The site on this target, the N-terminal domain of an Actinomycetes resolvase, posed a mixed chemical problem. Charged side chains and backbone groups lay beside greasy patches, so a binder had to cover nonpolar surface without stranding the polar groups it buried.

Target sequence: MDNAIIYARSAGNSEQQVKRQRKLCRSYLREVGLTEVGFVAEYGHPGRGLSVVVNAAASKGATEVIICDLSRLGRTSLVNLKNSNLLEEAGLTIHVAAGIVSGPVTDDDIRDKMLLFAETDLNTLYGDDVTER

Starting design, a helical minibinder: MSRFEYFRFYGGRGARLEALIIRELKKYLPRISDREIADKLIRKVVDLVFEYVEEEGIDPDEVSEEEVRRIVRELVMIEYVYAQ

Modelled complex:
Amino acid sequence: MDNAIIYARSAGNSEQQVKRQRKLCRSYLREVGLTEVGFVAEYGHPGRGLSVVVNAAASKGATEVIICDLSRLGRTSLVNLKNSNLLEEAGLTIHVAAGIVSGPVTDDDIRDKMLLFAETDLNTLYGDDVTER
Amino acid sequence: MSRFEYFRFYGGRGARLEALIIRELKKYLPRISDREIADKLIRKVVDLVFEYVEEEGIDPDEVSEEEVRRIVRELVMIEYVYAQ
């Protein structure tokens, strides 16, 4: 049974929002059979709290980090790529507990998609020029 | 906090913002091939935009269409495209 750190973040300094995120992540952990060995809450933009996650994971033997959704790592593509890569390079698997698709997110998929779509218009890929929506 | 709880608290003040979000999302949604995924995308993006405006102290009735467009694009990329 693998050990996991929950990471929660509220830019608005909402303890209630962070508590809600932890509850969702705990529900996910129970469903997939992971063990919570740490919890890190960050108030503000993602930053030092992710370094705390990396250090806690090393200290507690965790290989998994659980977040409510990928937006916890940043609301822009560049910030999100920086932060997901920081966790990936530390050997951590990122799990999304309450996203559109819940489960582990591979580091290669995130990086490749961000690089592809940073250079490509999203409307061209999903909005099809032939049909207006 | 869900969009339904938001409306109950503000007496419908978020209705315009929600309509703008849905309008922008229609530009990115595939056709109807997977309605459960489309519904989850709508719910997630609406919740995240309201989280953004609350955290930034922005009145939901005063968010510009340009700002909604920009936020929705990034959130679709982050929450749907990158998370596949």

Every structure and effect on binding described here is a prediction, at best a reasonable guess, and none was measured. Each mutant was made from and compared with the incumbent, the best design up to then.

## R31->W

The substitution R31->W replaced a helix 2 arginine that had no lasting contact with the target. Predicted binding was essentially unchanged, and the starting design remained the incumbent. The tryptophan reached target F117, but this added aromatic contact apparently brought no net gain.

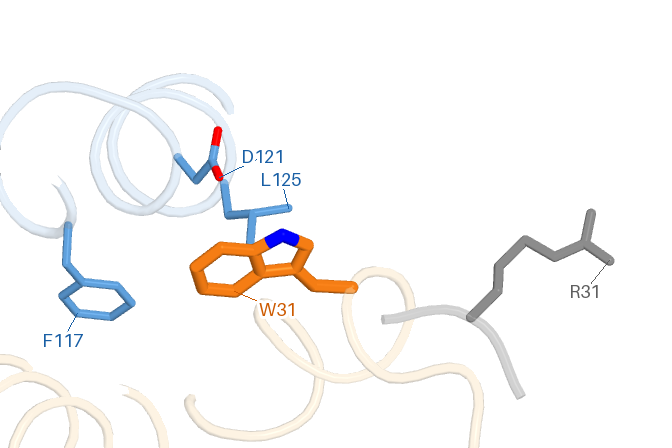
R31->W near target F117, D121 and L125, with the old binder laid onto the new pose; in close-ups the old side chain is gray, the new one orange and the target blue. Throughout, dashed lines are the polar contacts of just the one model drawn; the text goes by what most predictions agree on, which may be fewer bonds.

## E79->Y

E79->Y removed a helix 4 glutamate that hydrogen-bonded to target S71 and the backbone of L70 and S71, while lying close to the like-charged target D69. The mutant was far less likely to bind, by the model, and could not be placed reliably. A bulky phenol probably could not reproduce the carboxylate's fit against those backbone NH groups.

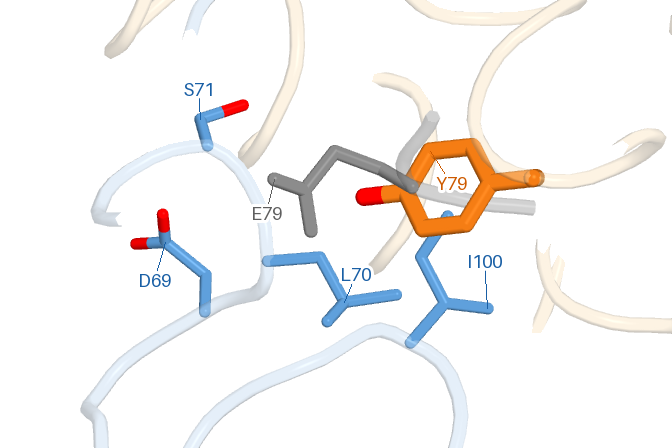
E79->Y, laid onto the earlier pose, with target D69, L70 and S71.

## E55->I and Q84->D

E55->I changed a helix 3 residue that touched target A11 and G12, hydrogen-bonded to the A11 backbone and paired with R75. Q84->D changed the terminal residue, whose backbone bonded to target K113. Together they were predicted to weaken binding greatly, leaving no trustworthy pose. Isoleucine cannot make glutamate's polar contacts, a plausible cause, though neither substitution was tested alone.

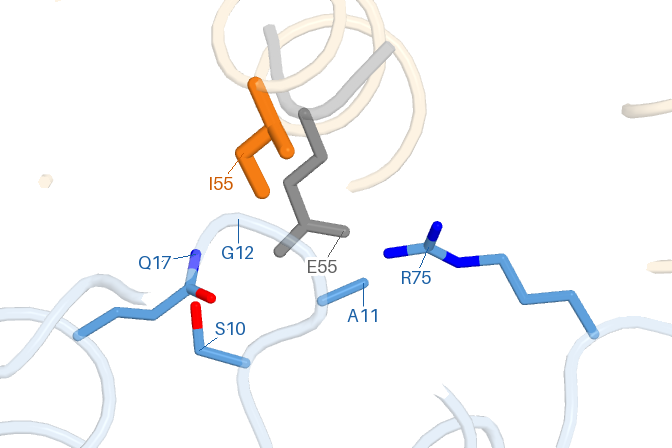
E55->I, laid onto the earlier pose, with target A11, G12 and R75.

## L41->I

In helix 3, L41->I reshaped a side chain resting against target I100. The substitution was computed to be unfavorable and was dropped. Isoleucine still met I100, but binder Y82 exchanged its target S77 hydrogen bond and K113 contact for contacts with L70 and V105. Branching nearer the backbone may have disturbed the surrounding fit.

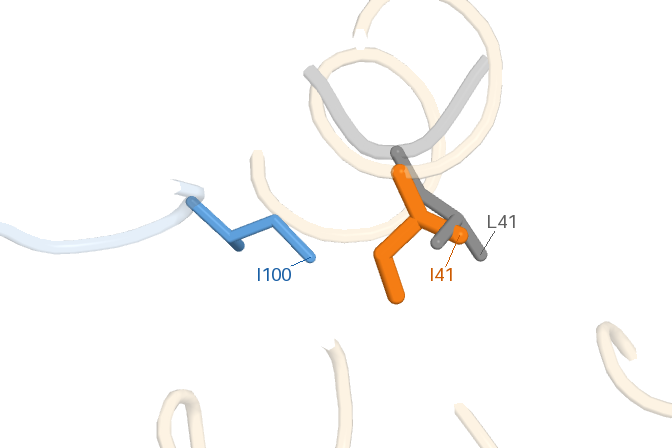
L41->I beside target I100.

## K44->R

K44->R replaced a helix 3 lysine that formed a salt bridge with target D69, bonded to the A98 backbone and touched I100. This mutant was predicted to bind more weakly. Arginine only grazed D69, and binder E79 lost its bond to the target L70 backbone. The broad guanidinium group probably fitted this spot poorly.

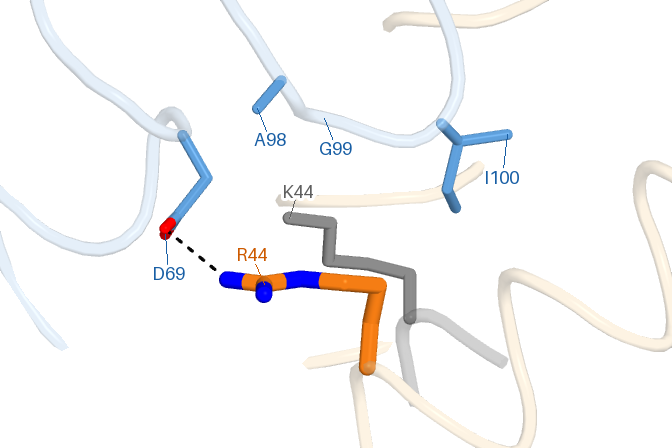
K44->R with target D69, A98, G99 and I100.

## I22->L and E55->D

I22->L altered a helix 2 residue away from the target, and E55->D shortened the acid that engaged target A11, G12 and R75. The pair was expected neither to help nor to hurt, and was not kept. Aspartate retained the R75 salt bridge and bonded to the G12 backbone instead of A11, suggesting that either acid could serve.

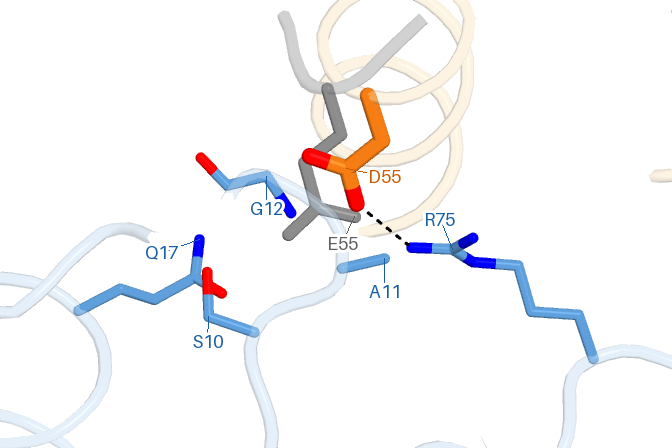
E55->D with target A11, G12 and R75.

## D39->E and E56->D

D39->E and E56->D changed the lengths of two helix 3 acids, neither in steady contact with the target. The combination was predicted to strengthen binding and became the incumbent. Binder E39 remained out of contact, while D56 paired with target R75. The pose also shifted: binder Y28 and V76 met target F117, and V81 met K113, although binder E79 and Y82 each lost a hydrogen bond. Either the new pairing or the repositioning could have contributed.

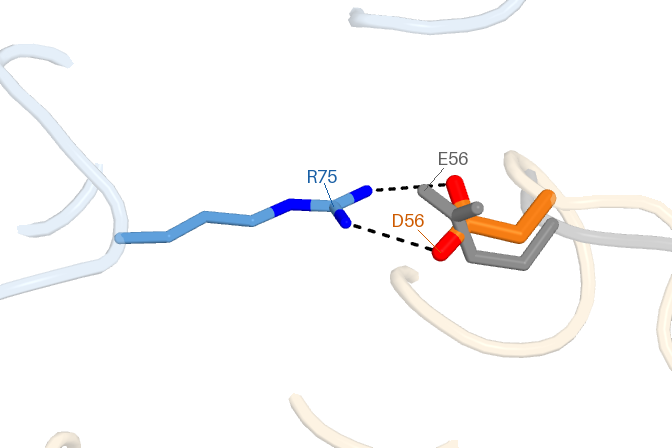
E56->D beside target R75.

## Y52->L

Y52->L removed a helix 3 aromatic ring lying against target R75. It was expected to hurt and was set aside. Leucine still touched R75, but a flat, polarizable ring probably suits arginine better than a small aliphatic group does.

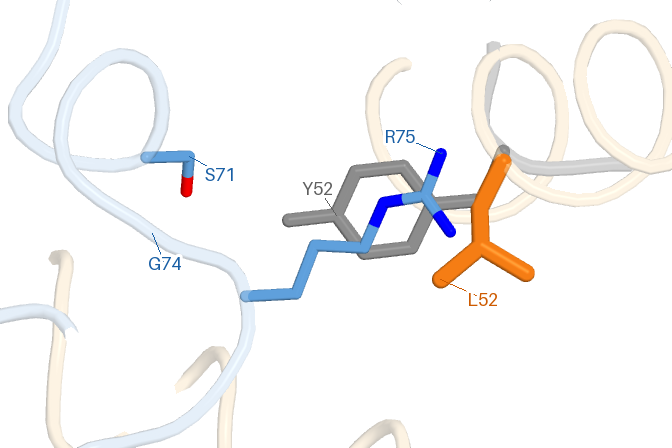
Y52->L with target S71, G74 and R75.

## E51->D and V81->L

E51->D shortened a helix 3 acid that touched target Q17 and paired with R72, while V81->L enlarged a helix 4 residue next to target K113. The mutant was less likely to bind, by the model. Aspartate lost the salt bridge and only brushed target Q17 and R20, and leucine met target F117 instead of K113. Lost reach at position 51 may have mattered, but the two effects were not separated.

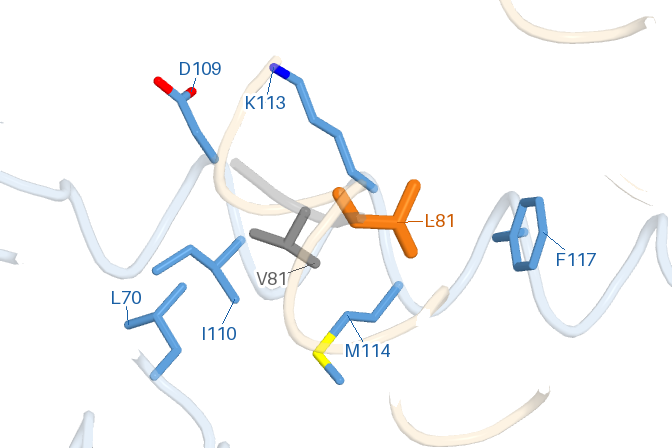
V81->L with target I110, K113, M114 and F117.

## K40->R

K40->R exchanged bases at a helix 3 position touching target I100. The computed effect was neutral, so lysine stayed. Arginine kept the contact and added a hydrogen bond to the I100 backbone, which perhaps did little more than replace a bond to water.

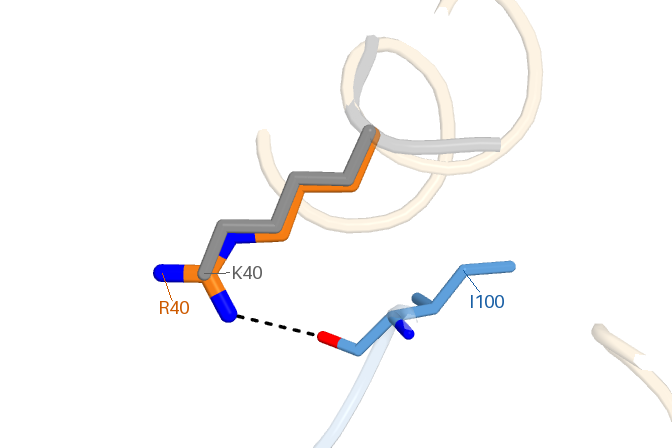
K40->R beside target I100.

## L48->F and R69->T

L48->F enlarged a helix 3 residue touching target S71, and R69->T changed a helix 4 residue with no regular target partner. The pair was computed to be unfavorable. Phenylalanine touched target D69 as well as S71, while binder Y28 left target F117 and binder E51 moved from target Q17 to A11. The ring may have crowded this polar patch, though the threonine could also have contributed.

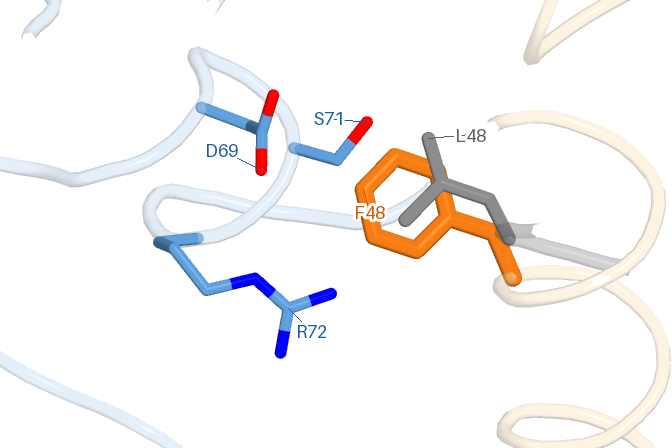
L48->F with target D69, S71 and R72.

## D56->E and M77->I

D56->E lengthened the acid paired with target R75, and M77->I replaced a helix 4 methionine lying against target M114 and F117. Weaker binding was predicted, and neither was kept. The salt bridge survived, but isoleucine touched only F117. It may have lacked methionine's reach, although this mutant could not show which substitution was responsible.

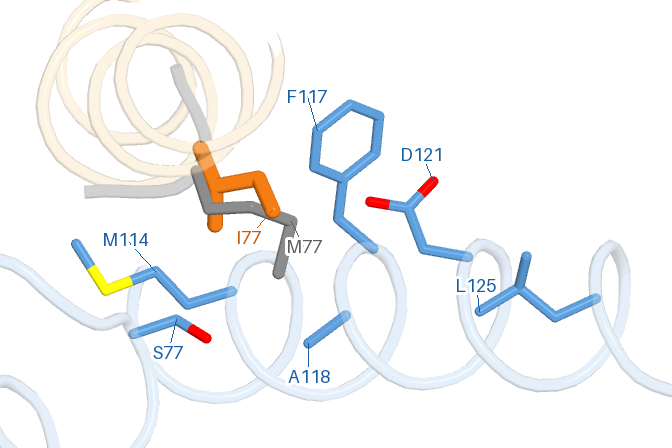
M77->I with target M114, F117 and A118.

## K40->W and Q84->M

K40->W put a large ring where lysine had touched target I100, and Q84->M replaced a terminal residue that now only skimmed target K113. These substitutions were expected to hurt. Tryptophan covered target G99 and I100, and the methionine backbone bonded to K113, but binder L41 lost target I100 and binder Y28 lost target F117. The new contacts may simply have displaced existing ones, with neither substitution clearly to blame.

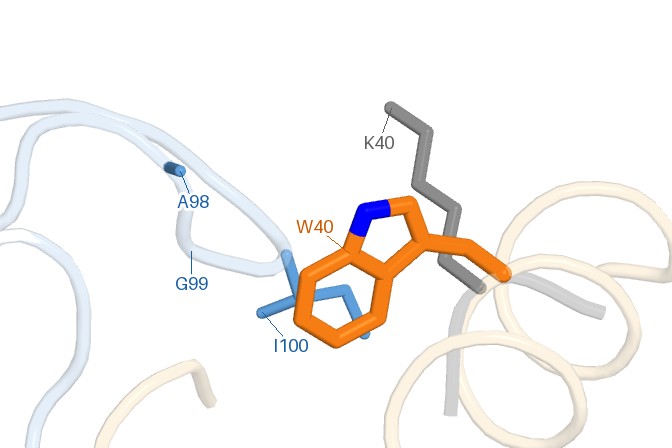
K40->W with target A98, G99 and I100.

## D56->E

D56->E, this time alone, again lengthened the partner of target R75. It was predicted to weaken binding, so aspartate stayed. Glutamate kept the salt bridge, but contacts of binder E51, E74 and V76 with target Q17, T76 and F117, respectively, disappeared. The shorter acid probably supported a better overall pose. This pointed to E56->D as a source of the earlier gain, and meant M77->I need not have caused its pair's setback.

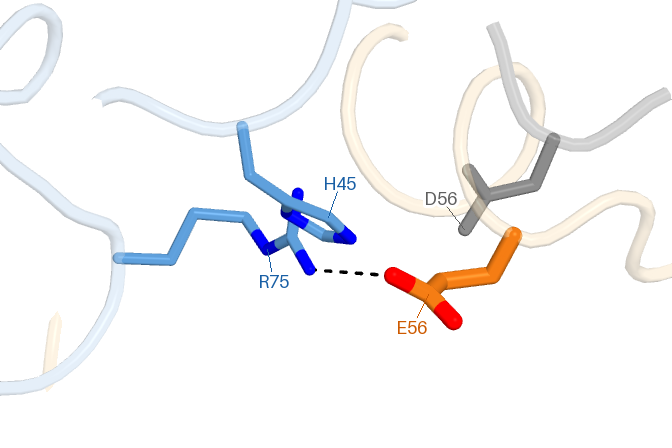
D56->E with target H45 and R75.

## L41->E

L41->E introduced a charge where leucine had rested against target I100. The mutant was predicted to bind far more weakly, and no dependable pose emerged. A carboxylate against a hydrocarbon side chain would likely shed water without gaining a partner. With the isoleucine result, this suggested that both nonpolar character and shape mattered.

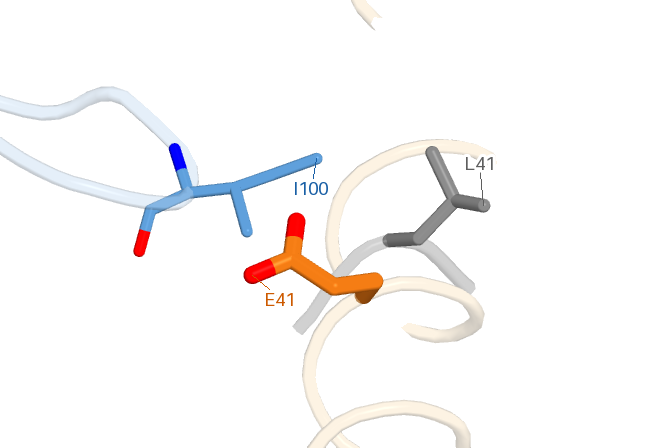
L41->E, laid onto the earlier pose, beside target I100.

## I71->L and Y82->M

In helix 4, I71->L changed a residue with no sustained target contact, and Y82->M replaced a ring touching target L70, V96 and V105. The pair was computed to be favorable and became the incumbent. Binder L71 stayed out of contact, while M82 kept all three partners and added target V101 and G103. Binder Y52 also gained a hydrogen bond to target S71. Flexible methionine plausibly fitted this nonpolar patch better, though its effect was not isolated.

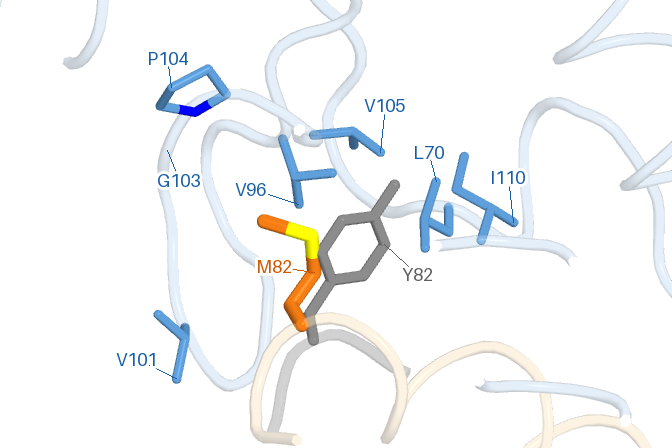
Y82->M with target L70, V96, V101, G103 and V105.

## R3->S

R3->S removed a helix 1 charge remote from the target. The mutant was about as likely to bind, by the model, and the incumbent stood. Serine made no contact either. Binder K44 lost its salt bridge with target D69 and touched G99, hinting that the bridge was dispensable.

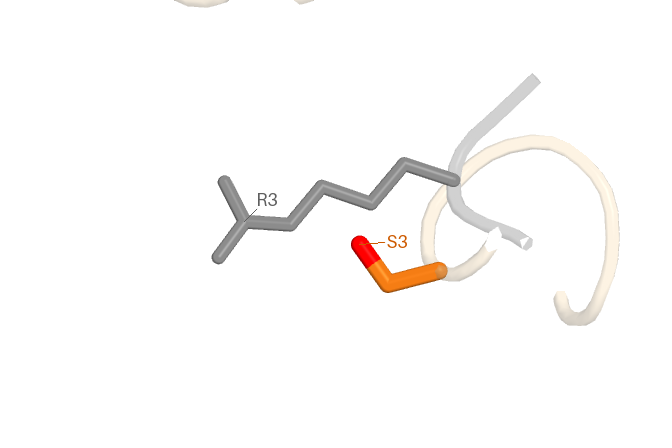
R3->S, with no target residue close enough to draw.

## E79->D

E79->D shortened the acid that bonded to target S71 and the L70 and S71 backbone, close to D69. It was computed to be strongly unfavorable. Aspartate kept those bonds, yet binder I37, E74 and V81 lost target I100, T76 and M114, respectively. Holding the same site with a shorter arm may have pulled the binder out of position, though these changes did not fully explain so large a penalty.

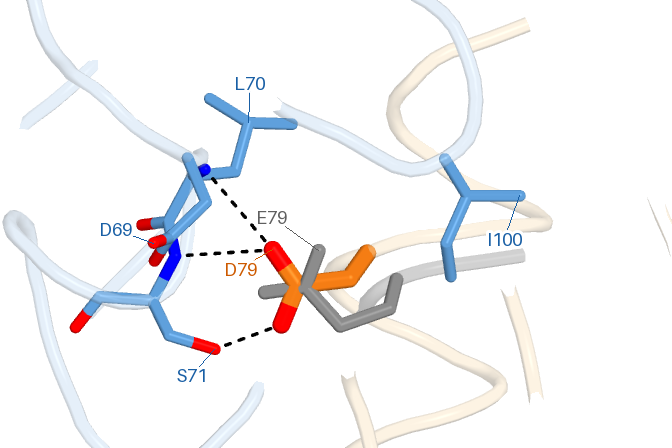
E79->D with target D69, L70 and S71.

## K44->L

K44->L removed the lysine that paired with target D69 and bonded to the A98 backbone. This mutant was predicted to bind much more tightly and became the incumbent. Leucine lay against target D69 and G99, binder E79 gained contact with target D69 and L70, and binder E67 paired with target R75. A compact nonpolar group probably filled this spot at less cost than lysine or arginine, whose charges are expensive to withdraw from water.

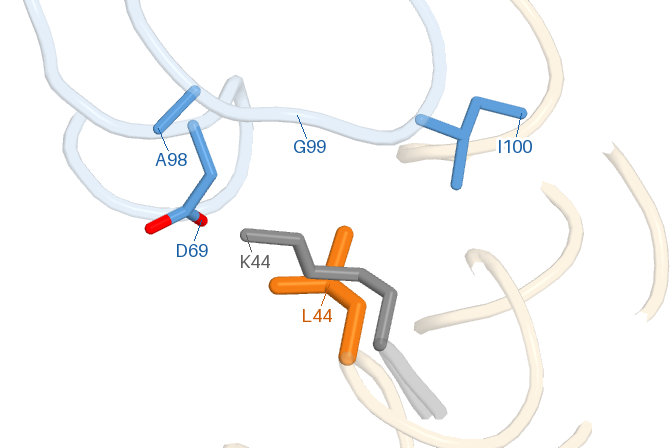
K44->L with target D69, A98, G99 and I100.

## The resulting design

The best design overall carried D39->E, K44->L, E56->D, I71->L and Y82->M. It was far more likely to bind than the start, by the model, and its interface was predicted with confidence.

Final sequence: MSRFEYFRFYGGRGARLEALIIRELKKYLPRISDREIAEKLIRLVVDLVFEYVEEDGIDPDEVSEEEVRRLVRELVMIEYVMAQ

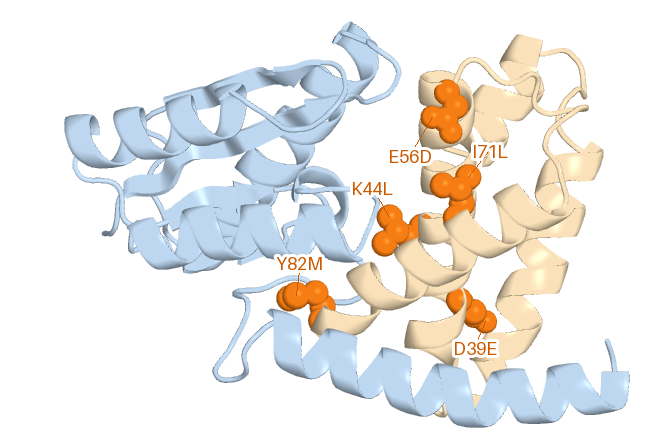
The final complex, with the target pale blue, the binder pale orange and side chains that differ from the start as orange spheres.

## What the target wants

The predictions favored a polar anchor flanked by well-fitting nonpolar residues. The anchor was binder E79, with glutamate's reach to the backbone of target L70 and S71. Leucine was preferred at binder 41, against target I100, and at binder 44, against target D69 and G99. With less direct evidence, methionine suited binder 82, among target L70, V96 and V105. Binder Y28, V76, M77 and Y80 covered target F117.

Around target R75, the predictions favored a ring at binder 52, aspartate at 56 and probably either acid at 55, while binder E51 reached target R72. They argued against a shorter or aromatic residue at binder 79, an acid or early branching at 41, and a long base at 44. Extra contacts at binder 31 and 40 brought no predicted benefit, and a salt bridge was not always worth keeping.